The surface covered by the binder lay on a flavoprotein from Amycolatopsis, where short strands and neighbouring helices met a loop near the C terminus. The binder was a nanobody, numbered here sequentially along its chain. All structures and outcomes were computed, and none was tested by experiment.

Target sequence: MSSERRGGLLISASCDHHDPEQLAVDALGWSGALVKDITLFCSRVSVLAHVDHEAHELRQQTNTPPVVDRPAVAMWEWPEFTAPPSAVKLVAVMAIGSRWQSAMKAVSGFAGFSSTVLILPQDAPAPSSCVAMAERYGVWVVRSGRAGAVIDHQGRVGPVATSRPTTVTRWTEELVYARLVQDGLIEASPAR

Starting nanobody: QVQLQESGGGLVQPGGSLRLSCAASGSISSFLDMGWYRQPPGKQREWVATIYRGGNTQYADSVKGRFAISRDNAKNTVYLQMNDLKPEDTAVYYCNAASRGGKSWGQGTQVTVSS

Initially, the binder's CDR2 lay against target Gly32, Ala33, His50, Val51 and His53, while CDR1 and CDR3 reached Leu185 and Glu187 in the C-terminal loop. Each design was compared with the baseline, the best sequence up to that point, beginning with the starting nanobody.

## Design 1: K103R

Carrying K103R, the binder was predicted to bind far worse than the baseline. Lys103 in CDR3 had formed a salt bridge with target Glu187, whereas the variant could not be placed reliably. Arginine preserves the charge, so the shape of its broad guanidinium group may have been the difficulty.

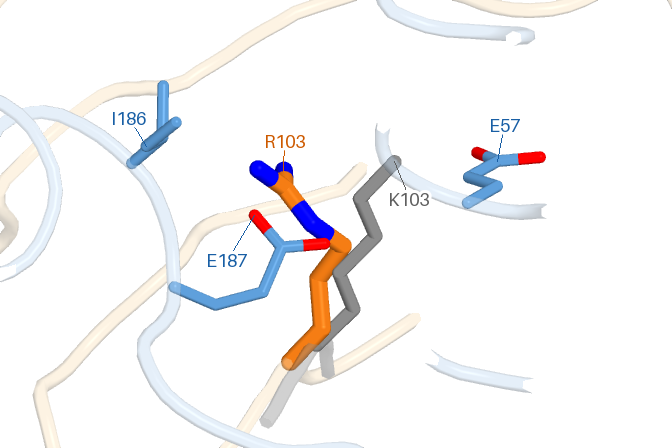
K103R overlaid on the baseline pose near target Glu57, Ile186 and Glu187, with the old side chain gray, the new one orange and target residues blue. These views use one predicted model apiece and draw its polar contacts as dashes; the text counts only contacts that most of the models share.

## Design 2: Y52N

The Y52N variant was dropped, with much weaker predicted binding. Tyr52 in CDR2 had rested against target Gly32 and Ala33 and hydrogen-bonded to His53. With asparagine, no dependable binding mode emerged, perhaps because this small polar side chain could not cover the same surface as the ring.

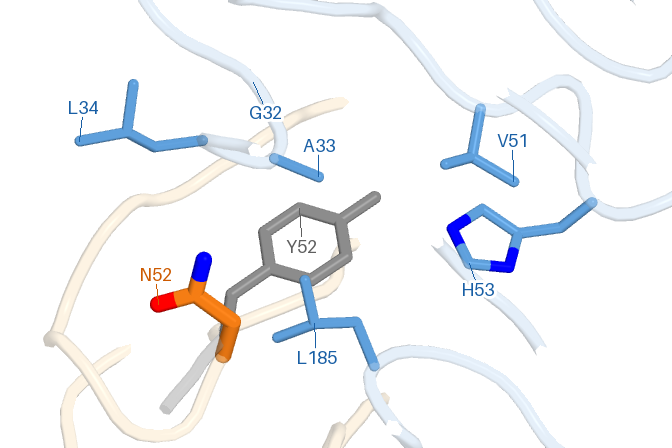
Y52N overlaid on the baseline pose beside target Gly32, Ala33 and His53.

## Design 3: Y52P+G101D

In terms of predicted binding, Y52P+G101D made the binder inferior to the baseline. Proline removed the Tyr52 ring and would restrict the backbone, while aspartate added charge at a CDR3 position without persistent target contact. The complex was uncertain, and the two effects could not be separated.

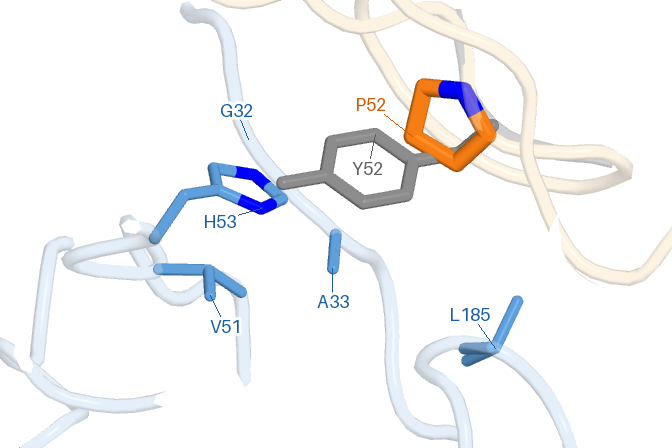
Y52P overlaid on the baseline pose beside target Gly32, Ala33 and His53.

## Design 4: Q58I

With Q58I, the binder was expected to bind much more weakly. Gln58 in CDR2 had lain against target His50 and Val51, hydrogen-bonding to the Val51 backbone. Isoleucine has no polar group to make that bond, which may explain why no convincing arrangement was found.

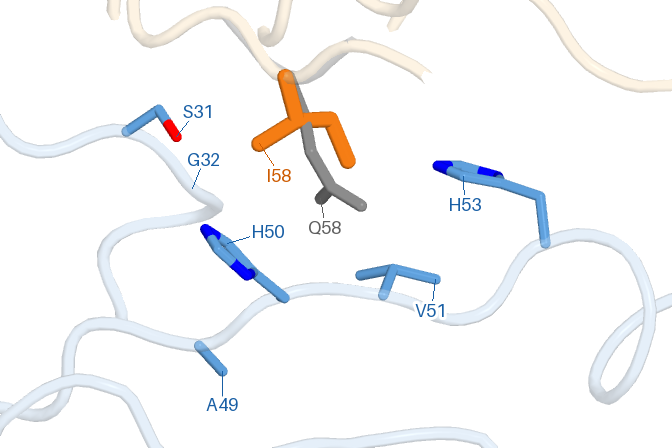
Q58I overlaid on the baseline pose near target His50 and Val51.

## Design 5: T50Y+Y52T

The T50Y+Y52T variant was discarded for a large predicted loss of binding. Binder Thr50 had only grazed target His53, and Tyr52 had covered Gly32 and Ala33. The variant's position was unresolved, but a ring at position 50 evidently did not compensate for its removal from position 52.

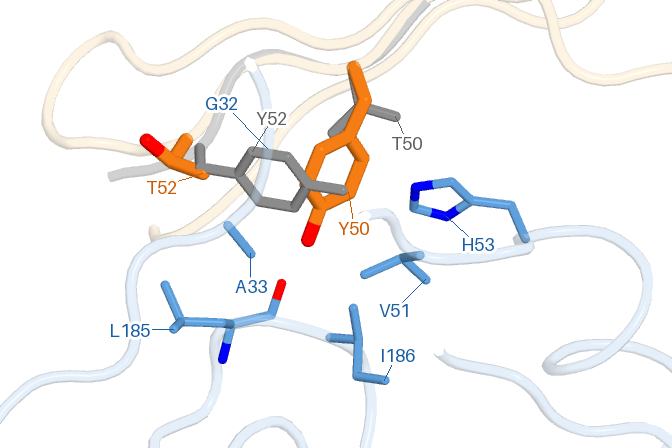
T50Y+Y52T overlaid on the baseline pose near target Gly32, Ala33 and His53.

## Design 6: T57N

T57N left the binder far inferior in predicted binding. Thr57 in CDR2 had shared a backbone-to-backbone hydrogen bond with target Gly32, and the variant had no trustworthy pose. Since asparagine could make the same bond, the contacts did not explain the loss; β-branched threonine may have helped keep the backbone extended.

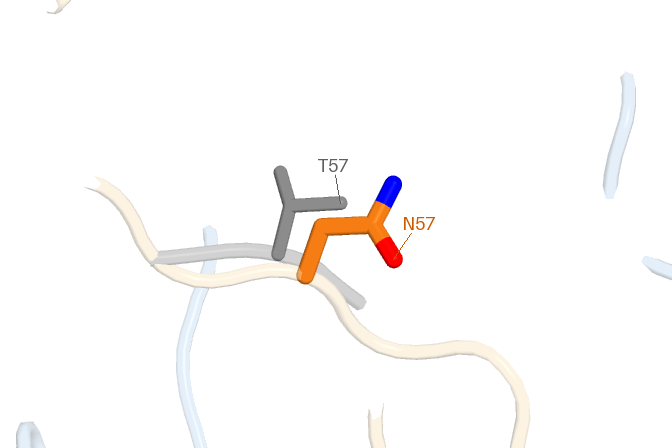
T57N, with no target residue near enough to be drawn.

## Design 7: D33S+R100S

Carrying D33S+R100S, the binder was predicted to bind better, and it became the baseline. In CDR1, Ser33 kept the contact that Asp33 had made with target Leu185 and added a hydrogen bond to its backbone. In CDR3, Arg100 had brushed Gln182, and Ser100 remained similarly peripheral. A small neutral hydroxyl plausibly suited the loop backbone, although neither replacement was tested alone.

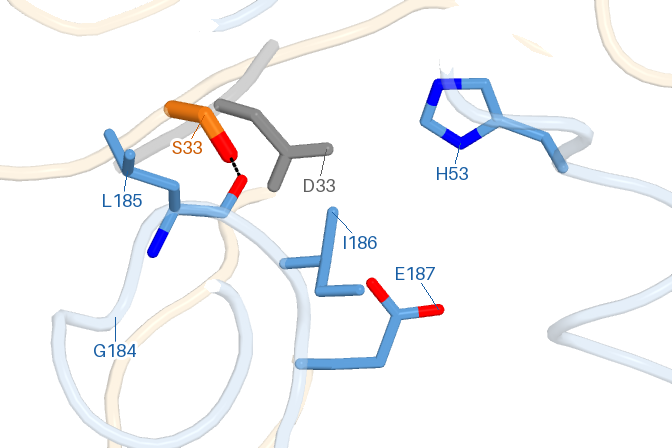
D33S beside target Gly184, Leu185, Ile186 and Glu187.

## Design 8: Q58E+K103R

The Q58E+K103R variant was set aside, its computed binding being much poorer. The baseline's Gln58 had bonded to the target Val51 backbone and its Lys103 had paired with Glu187, but the variant could not be positioned with confidence. Glutamate lacks the amide hydrogen-bond donor, though K103R had been damaging by itself and might account for the loss.

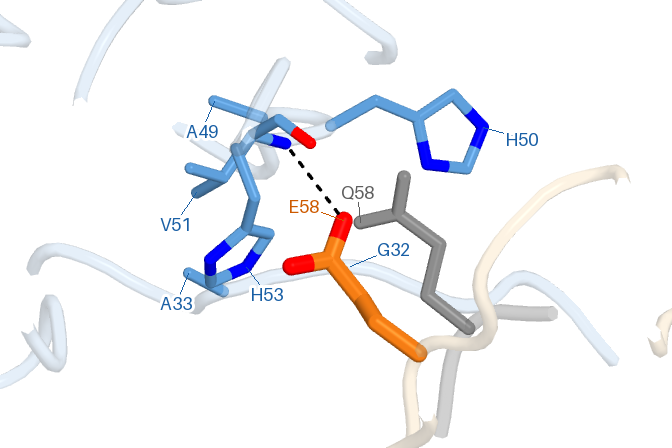
Q58E near target Gly32, His50 and Val51.

## Design 9: L32N

In predicted binding, L32N made the binder superior, and it was carried forward. Leu32 in CDR1 had made only a glancing contact with target Gly184, whereas Asn32 hydrogen-bonded to the Asp183 backbone and lay against Leu185. Binder Tyr52 also reached Leu185, while framework Tyr37 lost its hydrogen bond and packing with Glu57. Closer engagement of the loop apparently outweighed that loss.

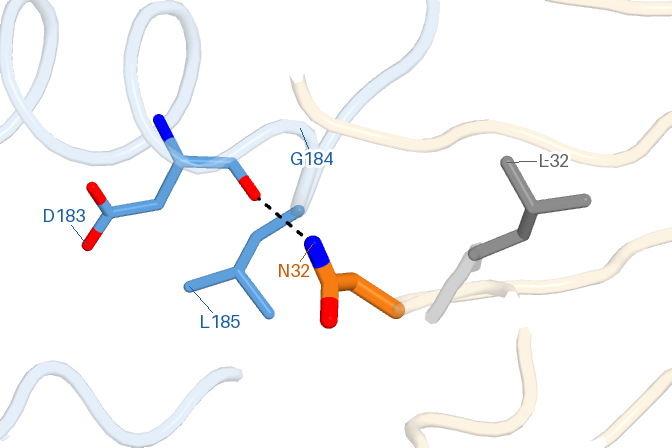
L32N beside target Asp183, Gly184 and Leu185.

## Design 10: N32E

With N32E, the binder was predicted to bind like the baseline, which retained Asn32. Glu32 gave up the hydrogen bond to target Asp183 but rested against Gly184 and Leu185. That bond thus seemed dispensable provided a polar side chain stayed close to the loop.

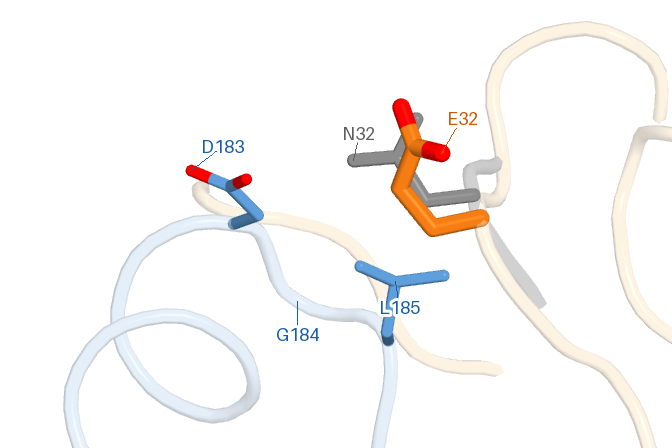
N32E beside target Asp183, Gly184 and Leu185.

## Design 11: K103Y

The K103Y variant brought no predicted gain or loss and was not retained. By now, binder Lys103 lay against target Ala188 and bonded to the Ser189 backbone. Tyr103 simply leaned on Ser189, while binder Ser33 switched its backbone partner from Leu185 to Gly184. A positive charge at position 103 therefore appeared unnecessary in this setting.

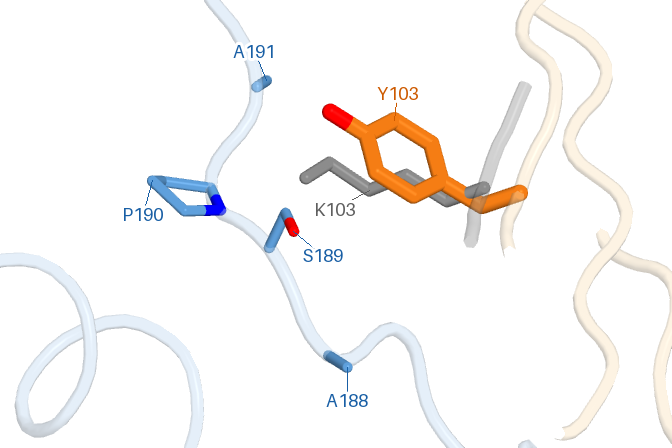
K103Y near target Ala188, Ser189 and Pro190.

## Design 12: S99A

S99A left predicted binding on par with the baseline, which stayed unchanged. Serine and alanine at this CDR3 position both skimmed target Gly184, suggesting that the hydroxyl contributed little.

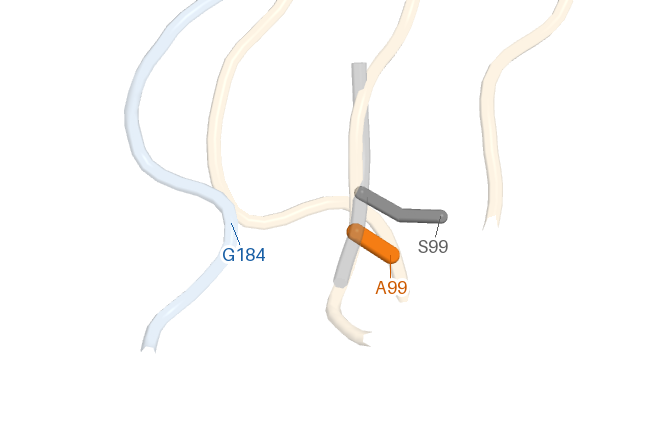
S99A beside target Gly184.

## Design 13: S100T

Carrying S100T, the binder was expected to bind about as well as the baseline, and Ser100 was kept. Serine had lightly touched target Gln182, Asp183 and Gly184, whereas threonine sat more firmly against Asp183. The extra methyl group was accommodated without evident benefit.

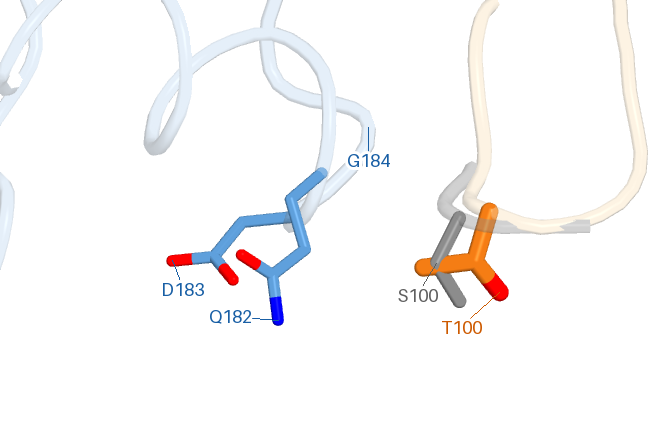
S100T near target Gln182, Asp183 and Gly184.

## Design 14: G54T

The G54T variant was dropped for weaker predicted binding. Both residues at this CDR2 position made only marginal contact with target Gln22. Elsewhere, binder Asn32 gained a bond to the Gly184 backbone and Lys103 left Ala188. These shifts offered no clear explanation, but threonine may have strained a turn suited to glycine.

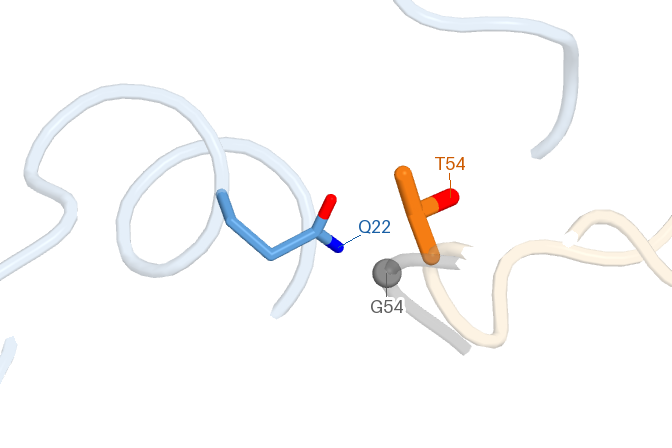
G54T near target Gln22.

## Design 15: Q58E+K103R

On the newer baseline, Q58E+K103R made the binder far inferior in predicted binding. Glu58 exchanged the bond to the target Val51 backbone for one to His50 and touched Gly32. Arg103 left Ala188 and Ser189 to lie against Glu187 and form a salt bridge with Glu57. These new polar contacts apparently did not make up for those displaced.

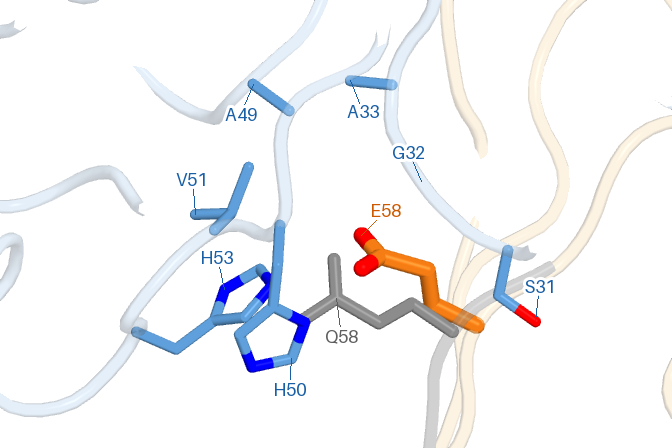
Q58E near target Gly32, His50 and Val51.

## Design 16: A98N

With A98N, the binder was predicted to bind better and became the new baseline. Asn98 in CDR3 lay against target Glu187, as alanine had, and binder Ser33 gained a hydrogen bond to the Gly184 backbone. The larger polar side chain may have fitted the loop more closely. However, the same Ser33 bond had appeared with K103Y without benefit, so the cause remained uncertain.

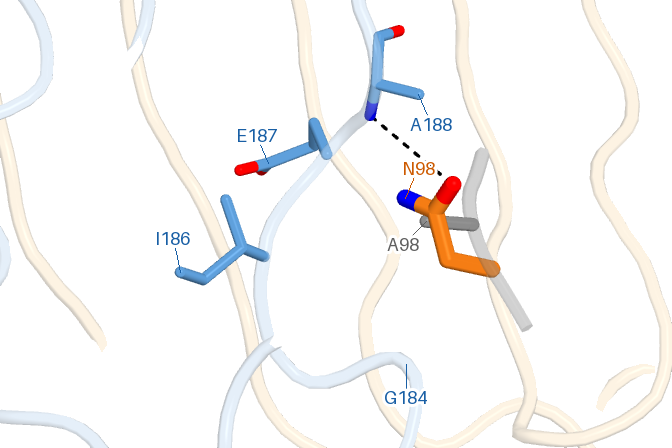
A98N near target Gly184, Ile186, Glu187 and Ala188.

## Design 17: R53K+Q58E

The R53K+Q58E variant was rejected, with poorer computed binding. Binder Arg53 no longer held the target steadily, and neither did lysine. Glu58 again bonded to target His50 in place of the Val51 backbone, and binder Thr57 lost its backbone bond with Gly32. This pointed to Q58E as the likelier cause, although it was never tested alone.

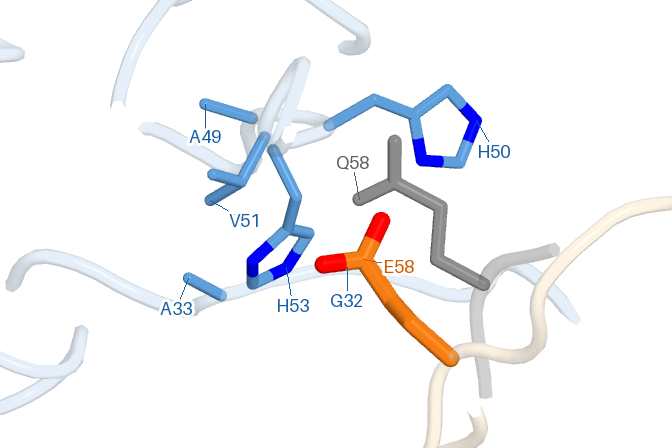
Q58E near target Gly32, Ala33, His50 and Val51.

## Design 18: Y52R+S100G

Y52R+S100G made the binder far inferior in expected binding. Binder Tyr52 had covered target Gly32, Ala33 and Leu185, and Ser100 had rested on Asp183; the variant had no reliable placement. Arginine probably suited the largely nonpolar patch poorly, though added flexibility from glycine could also have contributed.

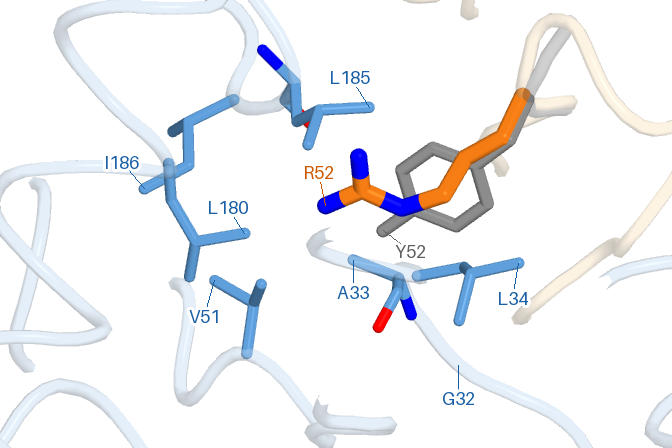
Y52R overlaid on the baseline pose near target Gly32, Ala33 and Leu185.

## The resulting interface

The best binder was design 16, which carried L32N+D33S+A98N+R100S. It was predicted to bind far better than the starting nanobody, with a confidently modelled interface.

Final sequence: QVQLQESGGGLVQPGGSLRLSCAASGSISSFNSMGWYRQPPGKQREWVATIYRGGNTQYADSVKGRFAISRDNAKNTVYLQMNDLKPEDTAVYYCNANSSGGKSWGQGTQVTVSS

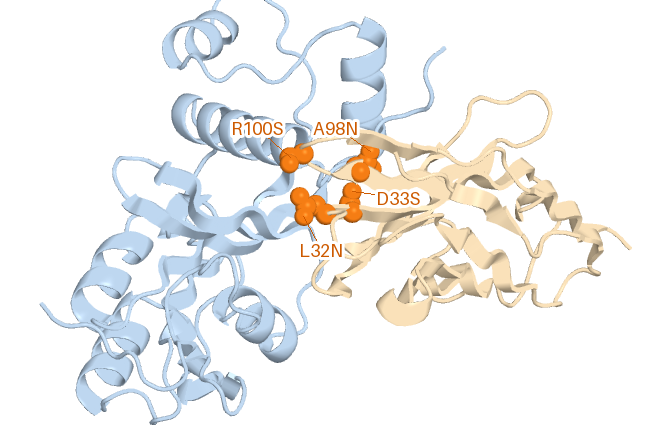
The final complex, with the target pale blue, the binder pale orange and the side chains of L32N+D33S+A98N+R100S as orange spheres.

The predictions favored preserving CDR2: an aromatic Tyr52 over target Gly32, Ala33 and Leu185, Thr57 pairing with the Gly32 backbone, and the neutral amide of Gln58 bonding to the Val51 backbone. Binder Asn56, bonded to Gln22 and Gly32, was never varied. Nor were the framework residues Trp47, against His53, Tyr37, against Glu187, and Arg45 and Trp105, against Pro190.

Along target Asp183 to Glu187, the predictions favored compact, neutral polar side chains: Asn32 and Ser33 to meet the exposed backbone, Asn98 beside Glu187 and Ser100 beside Asp183. Glutamate at binder position 32, alanine at 99, threonine at 100 and tyrosine at 103 were tolerated without gain. The changes to avoid, on the computed evidence, were removal of the Tyr52 ring, threonine in place of Gly54, asparagine at 57, isoleucine or probably glutamate at 58, and arginine at 103.